# Side-chain chemistry at a minibinder interface with a Methylococcus protein

A surface that mixes charged and nonpolar side chains poses a problem of balance. Covering a nonpolar patch releases water and tends to aid association, but covering the charges beside it has a cost that new polar interactions must repay. The target here, a conserved domain protein from Methylococcus (possibly a single domain of it), presents such a surface across short helices and their connecting loops.

Target sequence: MKIKLLAGAALGISLAAAADDPARCYNIRDPDLRNACLADTRGDKSRCYSIQDPDAKQLCLARLTGDKSRCYNVRDKDLRAACLAGMGR

Starting minibinder, 94 residues: QAFFAGLTPAERRAARRLARRLARLPPSEQLRRYLRELERDPDLKAFFDSATRLLFAAKLKRRKKPRTPEQIAQDEEDRFNVALAIAESYLRRQ

Predicted starting complex, target first:
């Protein structure tokens, strides 16, 4: 029953990546949010391409590349506006 | 160093402060302390919202069914881990 808390990935050990920012990202169960976390904390845009939600993917890519034009690929109007505002800061 | 929504200096300071405080606690206590600090620190709340809002909004907009209590709890745990990972990243980059 408590296995779901931490040991959901069987052993929860694989590399010596304990206590790093990437290690915390692997505690995230939602795969899109996990990939965004890894992309952001490592500066690794290749993780953005693993995101399945199309708007979340484009938001990830826009932030990692600094390319404001990618905000216009975001289909949701409210998310697109927030993307553009964040890039202007 | 590009965060999802960009952070103000006050938000970054709050995130670093929290990450330092939580590092001294057992993992089992970190979520409870984090939730308490969100209630008391508006800069920390702004950081949390900035770090997680857009991704969770996209996820929630695609959901067709109301969330169960278990899904709500899991979503909050995921938000906590995202926010904390970003805060710890800032602490490491000093």
């Amino acid at each position: 029953m408590k296995i779901k808390l931490l040991a959901g990935a069987a052993l929860g050990i694989s590399l010596a990546a304990a206590a790093d920012d990437p290690a915390r990202c692997y505690n995230i169960r939602d795969p899109d949010l996990r990939n965004a976390c890894l992309a952001d904390t490592r500066g690794d845009k290749s993780r953005c391409y693993s995101i399945q939600d199309p708007d979340a993917k484009q938001l990830c890519l826009a932030r990692l590349t600094g390319d404001k034009s990618r905000c216009y690929n975001v289909r949701d109007k409210d998310l697109r506006a927030a993307c553009l505002a964040g890039m202007g800061r | 160093q590009a965060f999802f929504a960009g952070l103000t200096p006050a938000e970054r300071r709050a995130a670093r402060r929290l990450a330092r405080r939580l590092a001294r606690l057992p993992p089992s206590e970190q979520l409870r302390r984090y939730l308490r600090e969100l209630e008391r620190d508006p800069d920390l709340k702004a950081f949390f919202d900035s770090a997680t809002r857009l991704l969770f909004a996209a996820k929630l907009k695609r959901r067709k069914k109301p969330r169960t209590p278990e899904q709500i709890a899991q979503d909050e745990e995921d938000r906590f881990n995202v926010a904390l990972a970003i805060a710890e990243s800032y602490l490491r980059r000093q």

The starting binder meets the target mainly through its fourth and fifth helices. All structures and binding effects described here are predicted by computation, and none is measured. Each variant is made from, and compared with, the best design so far, called the current lead.

## 1. L7Q and K59R

Binder Leu7 lies in a loop with no lasting target contact, while Lys59, in helix 4, forms a salt bridge with target Asp30. The pair of substitutions is computed to be neutral, and the starting design remains the current lead. Gln7 also stays clear of the target. Arg59 keeps the bridge and reaches target Leu33, with no evident benefit.

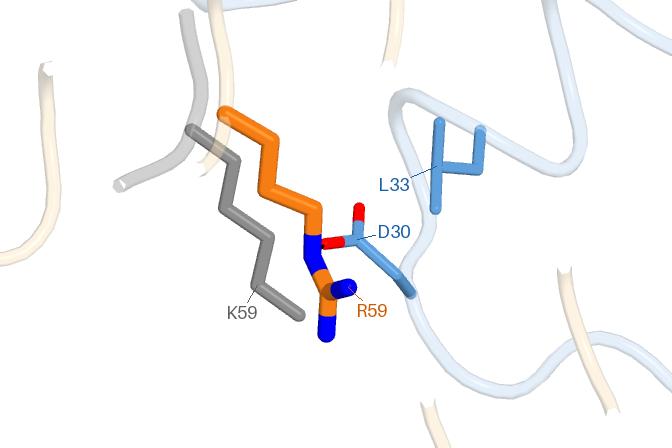
K59R beside target Asp30 and Leu33, with the old side chain in gray, the new one in orange and target residues in blue. Each close-up shows one of several predicted models, with close polar atoms joined by dashes; a bond that most other predictions lack is treated as absent in the text.

## 2. E11M

Glu11, in binder helix 2, has no steady partner on the target. Methionine here makes no appreciable computed difference and is not kept. It finds no partner either, although elsewhere binder Phe3 gains contact with target Arg63 and binder Glu88 loses its packing against target Arg24.

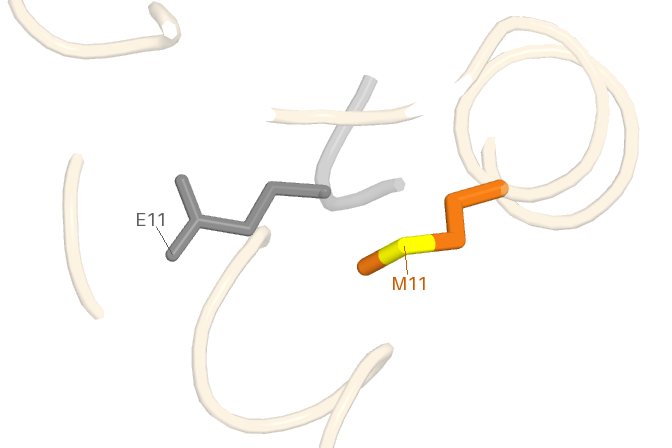
E11M, with the old binder laid onto the new pose and no target residue near enough to draw.

## 3. K59M

Methionine replaces binder Lys59, removing the charge that pairs with target Asp30. The substitution is computed to be strongly favorable, and this variant becomes the current lead.

Met59 lies against target Asp30 and Leu33. Elsewhere, binder Phe3 and Ser50 engage target Arg63, and binder Glu11 forms a salt bridge with target Arg89. Since arginine also reaches Leu33, that contact alone is an unlikely explanation. An uncharged chain may cover the leucine at a lower cost in desolvation, and the more distant gains may contribute.

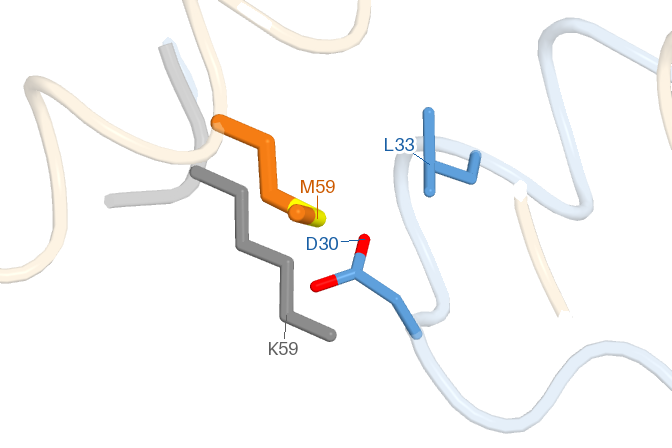
K59M with target Asp30 and Leu33.

## 4. L84I and A85V

Leu84 and Ala85, neighbors in binder helix 5, both rest on target Arg24. Making both β-branched is computed to be unfavorable, so the variant is set aside. Each still touches Arg24, and Val85 also reaches target Cys25, Cys37, Asp40 and Thr41. However, the binder shifts, and despite some new contacts it loses hydrogen bonds from its Ser50 and Ala51. Extra bulk at position 85 may displace the helix, though neither substitution is tested alone.

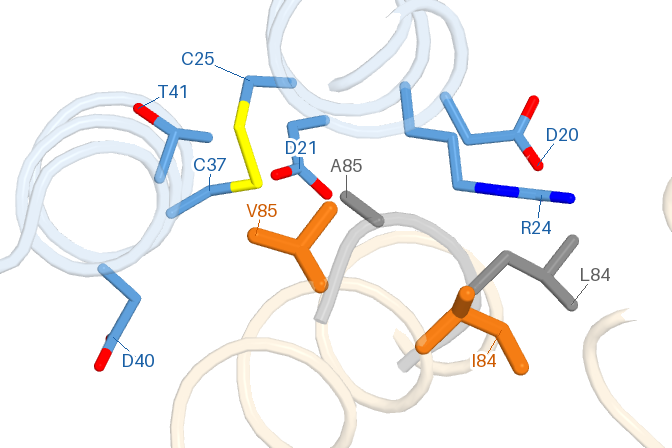
L84I and A85V among target residues including Arg24, Cys25, Cys37, Asp40 and Thr41.

## 5. R24V and A58P

The binder's own Arg24, in helix 2, makes no stable target contact, while its Ala58, in helix 4, touches target Ala56. This variant is computed to be unfavorable and is dropped. Val24 remains unengaged. Pro58 adds contact with target Leu59 and Leu79, but binder Ser50 and Ala51 lose their hydrogen bonds to the target. Proline lacks an amide hydrogen and may distort helix 4, although R24V could share the responsibility.

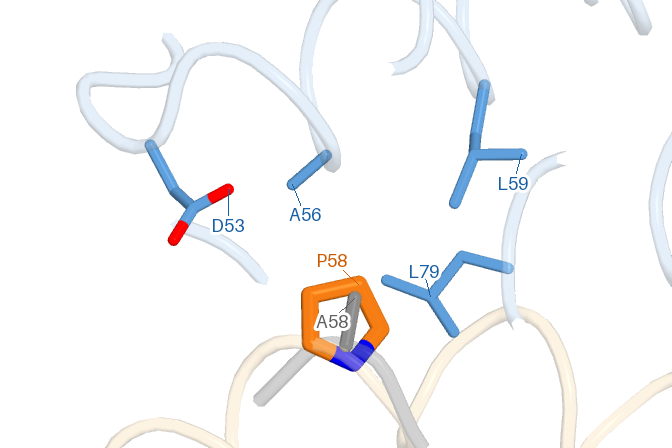
A58P with target Asp53, Ala56, Leu59 and Leu79.

## 6. R53F

Arg53 belongs to binder helix 4 but has no persistent contact with the target. Phenylalanine is computed to be unfavorable here and is not retained. The new ring finds no partner. Meanwhile, binder Phe3 moves from target Arg63 toward Asp40, Thr41 and Gly43, and binder Ser89 loses its hydrogen bond to Thr41. The effect appears indirect, as local contacts do not explain it.

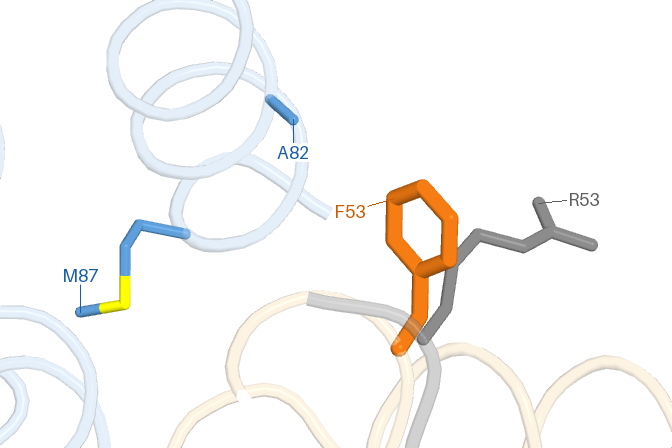
R53F with target Ala82 and Met87.

## 7. V82K and I86L

In binder helix 5, Val82 sits against target Ile28 and Ile86 against target Asp40. Together the substitutions are computed to be strongly unfavorable, and the current lead stands. The variant cannot be placed reliably on the target, so its contacts are unknown. Burying a lysine beside nonpolar Ile28 could be costly, and leucine may fit position 86 poorly, but the effects cannot be separated.

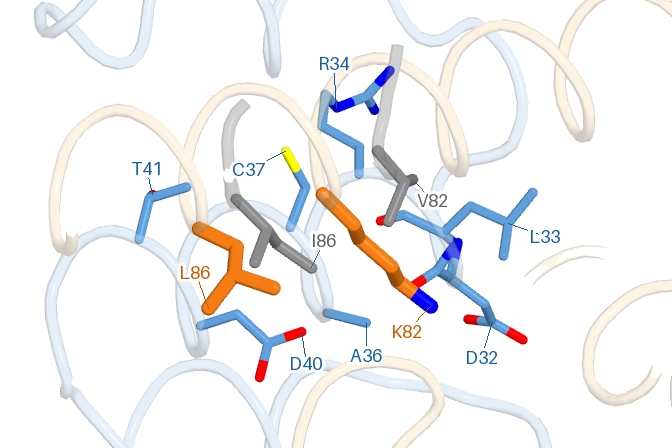
V82K and I86L laid onto the earlier design's pose, near target residues including Leu33, Ala36, Cys37 and Asp40.

## 8. I86A

Binder Ile86, which leans on target Asp40, is now shortened to alanine. This single substitution is computed to be highly unfavorable and is rejected. Again no dependable bound arrangement emerges. The isoleucine's bulk probably helps seat helix 5, whether against the target or within the binder's own fold.

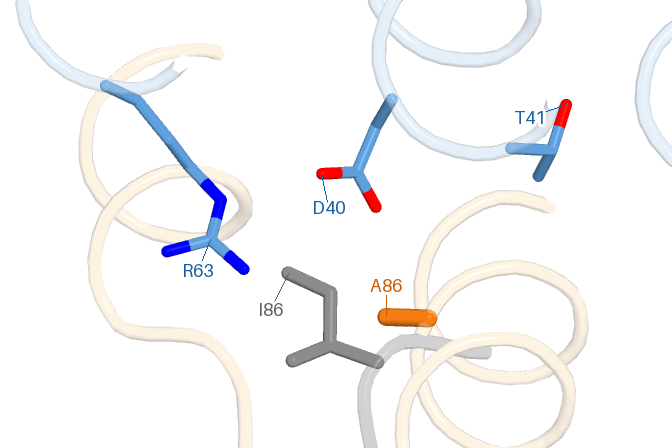
I86A with target Asp40, Thr41 and Arg63.

## 9. V82Y

Tyrosine takes the place of binder Val82, next to target Ile28. The result is computed to be favorable and gives a new current lead. Tyr82 retains Ile28, extends over target Ala36 and Cys37, and hydrogen bonds to target Asp40. Tyrosine seems to suit this mixed patch because its ring covers nonpolar surface while its hydroxyl meets the carboxylate.

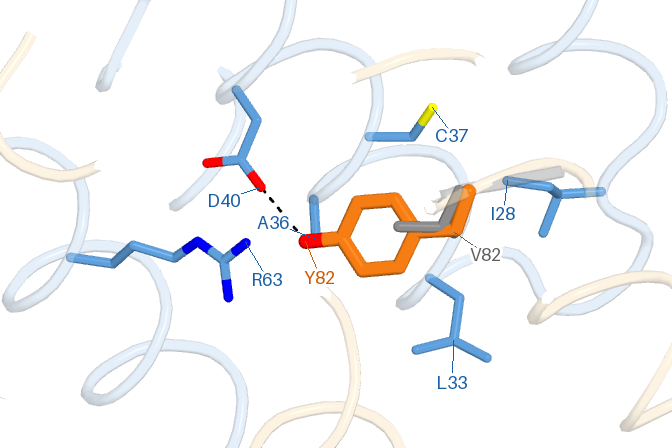
V82Y with target residues including Ile28, Ala36, Cys37 and Asp40.

## 10. F3E and L55G

Phe3, in binder helix 1, lies against target Arg63 and shares a backbone hydrogen bond with it, while Leu55, in helix 4, covers target Ala56. The combination is computed to be unfavorable and is discarded. Glu3 only grazes Arg63, and Gly55 hardly reaches target Leu33. Binder Ala51 loses its bond to Arg63, and binder Met59 leaves Leu33. Glycine plausibly removes packing and loosens helix 4, although F3E may also contribute.

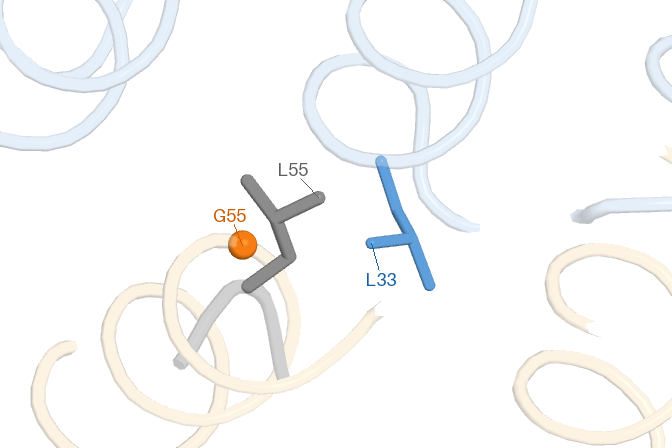
L55G near target Leu33, with the old binder laid onto the new pose.

## 11. F3A

Here binder Phe3, the partner of target Arg63, is changed alone. Alanine is computed to be neutral and is not adopted. Ala3 merely brushes target Asp40, Arg63 and Leu64, but binder Phe4 settles against Asp40 and Arg63, perhaps compensating. The ring thus appears dispensable, suggesting that the previous penalty comes from Gly55 or from the charge of Glu3.

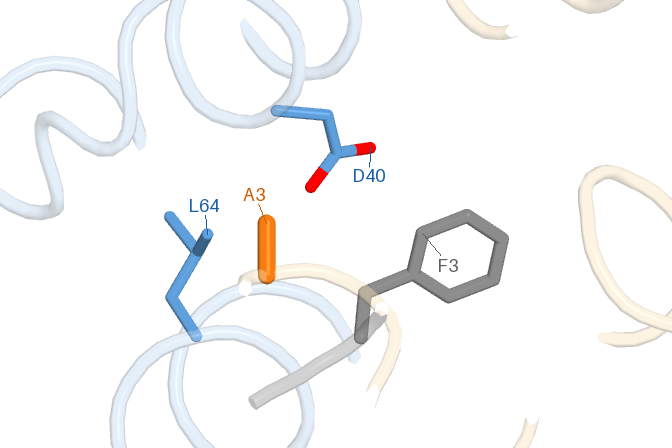
F3A near target Asp40 and Leu64, with the old binder laid onto the new pose.

## 12. R62E

Arg62, in binder helix 4, forms salt bridges with target Asp30 and Asp32 and touches target Asp53. Reversing its charge leaves the computed outcome essentially unchanged, and arginine stays. Glu62 loses the bridges and sits against the like-charged Asp53, so the contacts do not account for this tolerance. Water may screen these charges.

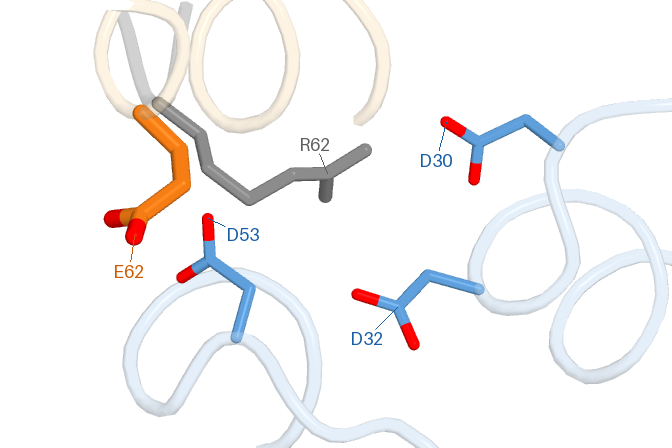
R62E with target Asp30, Asp32 and Asp53.

## 13. N81Q and L84A

In binder helix 5, Asn81 only skims target Arg24, Asn27 and Ile28, and Leu84 rests on that same arginine. The pair is computed to be favorable, and both substitutions enter the current lead. Gln81 fits closely against the residues that asparagine skims and hydrogen bonds to Arg24 and Asn27, while Ala84 still touches Arg24. The extra methylene probably brings the amide within bonding distance, though the smaller residue at 84 may help too.

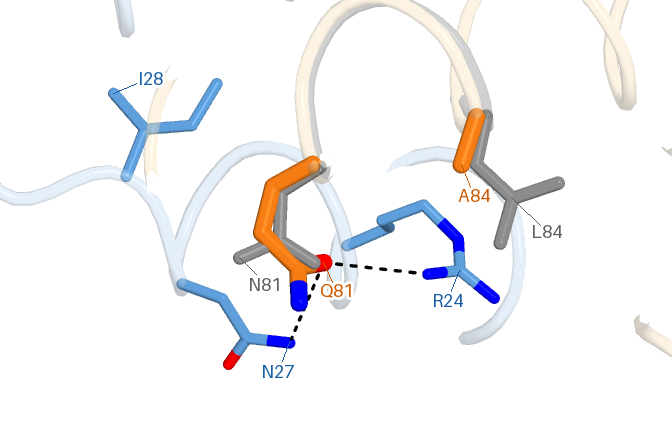
N81Q and L84A with target Arg24, Asn27 and Ile28.

## 14. S50A and S89A

Binder Ser50, in helix 4, has marginal contact with target Arg63, while Ser89, in helix 5, touches target Thr41 and hydrogen bonds to its backbone. Removing both hydroxyls is computed to be favorable, and the variant takes over as the current lead.

Ala50 bonds through its backbone to Arg63 and meets target Arg89, and Ala89 stays against Thr41. Binder Phe3 and Leu54 gain contact with target Arg89 and Gly88, respectively. Alanine's preference for helices and its easier burial may outweigh the lost bond, but neither position can be credited separately.

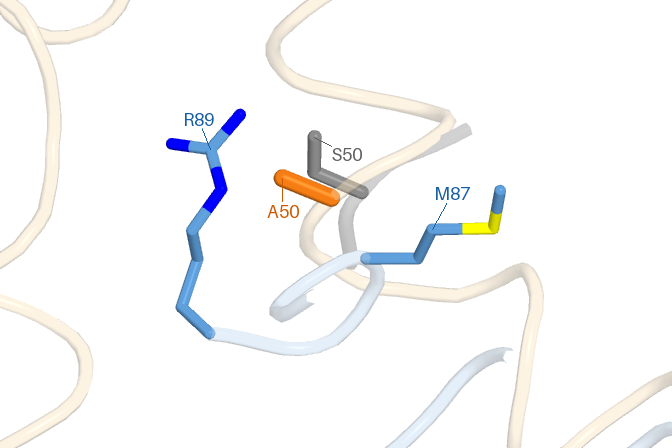
S50A with target Met87 and Arg89.

## 15. F4Y

Phe4, in binder helix 1, makes only glancing contact with target Asp40. Adding a hydroxyl is computed to be neutral, leaving the current lead in place. Tyr4 is just as peripheral and gains no hydrogen bond to the target, which may explain why it brings none of the benefit of binder Tyr82.

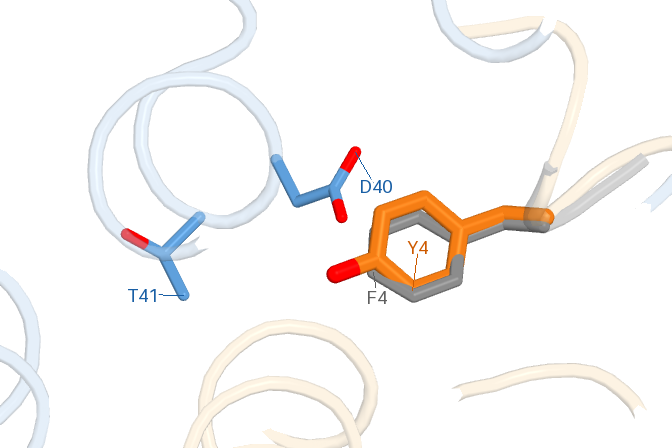
F4Y with target Asp40 and Thr41.

## 16. A2P

Ala2 begins binder helix 1 and lightly touches the target from Arg63 to Gly66. Proline has no clear computed effect and is not carried forward. Pro2 sits more snugly against target Leu64 and Gly66. It is probably tolerated because the first turn of a helix does not need its amide hydrogens for helical bonding.

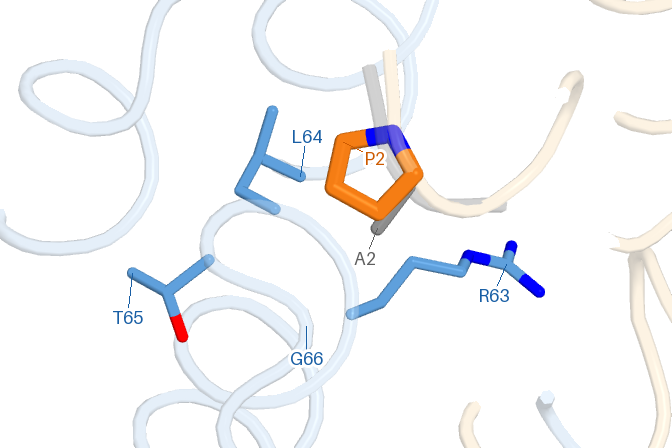
A2P with target Arg63, Leu64, Thr65 and Gly66.

## 17. Q1N and I86V

The binder's terminal Gln1 hydrogen bonds to the backbone of target Asp40, the residue on which binder Ile86 rests. Shortening both is computed to be neutral, and neither substitution is kept. Asn1 preserves the bond, while Val86 only just reaches target Asp40 and Thr41, and contacts elsewhere are both gained and lost. Unlike alanine, valine may retain enough branched bulk to support this position.

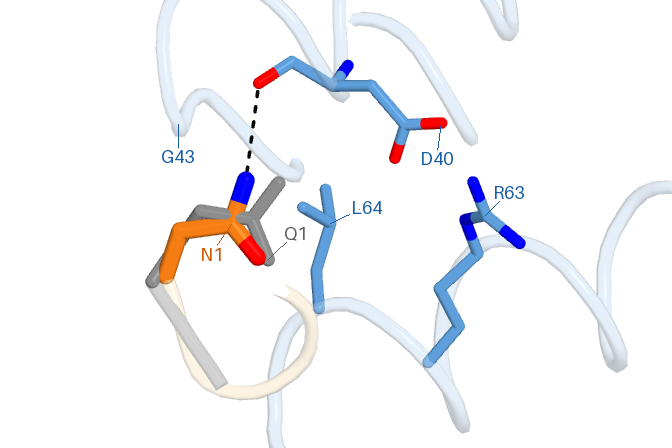
Q1N with target Asp40, Gly43, Arg63 and Leu64.

## 18. Q74E

Gln74, in binder helix 5, lies along target Arg29. With glutamate, the variant is computed to be on a par with the current lead, which is retained. Glu74 still touches Arg29, but the new salt bridge to it comes from binder Glu77. Binder Gln81 loses its hydrogen bond to target Asn27, possibly cancelling that gain.

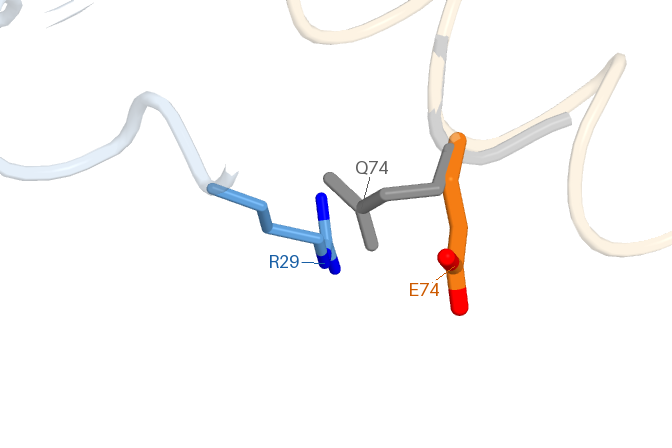
Q74E with target Arg29.

## The resulting design and the preferences of the site

The best design overall is variant 14, which carries S50A, K59M, N81Q, V82Y, L84A and S89A. Relative to the start it is computed to be strongly favorable, and its interface is predicted with confidence.

Final sequence: QAFFAGLTPAERRAARRLARRLARLPPSEQLRRYLRELERDPDLKAFFDAATRLLFAAMLKRRKKPRTPEQIAQDEEDRFQYAAAIAEAYLRRQ

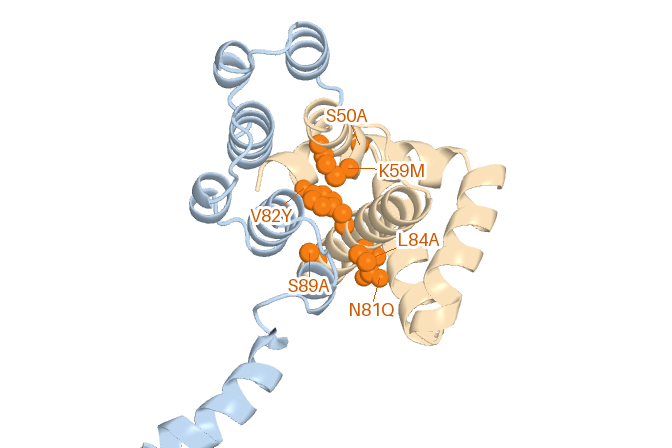
The final complex, with the target in pale blue, the binder in pale orange and side chains that differ from the start as orange spheres.

The predictions favor an interface carried by binder helices 4 and 5. On helix 4, they prefer uncharged methionine to lysine or arginine at position 59, beside target Asp30 and Leu33. Binder Leu55, Phe56 and Ala58 supply further nonpolar contact. Binder Leu54 fills the patch around target Leu59, Ala82 and Met87, and binder Lys61 pairs with target Asp76 and Asp78, although no variant tests these two positions.

On helix 5, the predictions favor tyrosine at 82, spanning target Ile28 to Asp40, and a branched nonpolar residue, isoleucine or valine, at 86. Glutamine at 81, reaching target Arg24 and Asn27, is favored together with alanine at 84, as are alanines at 50 and 89 in combination.

They argue against alanine at binder position 86 and phenylalanine at 53. From paired substitutions, and so less certainly, they also discourage lysine at 82, added bulk at 85, and glycine or proline within helix 4. Adjusting the binder's first few residues or the charges at 62 and 74 brings no predicted gain. Overall, the modelled site prefers intact helices that cover its nonpolar patches, with uncharged polar groups long enough to reach their hydrogen-bonding partners.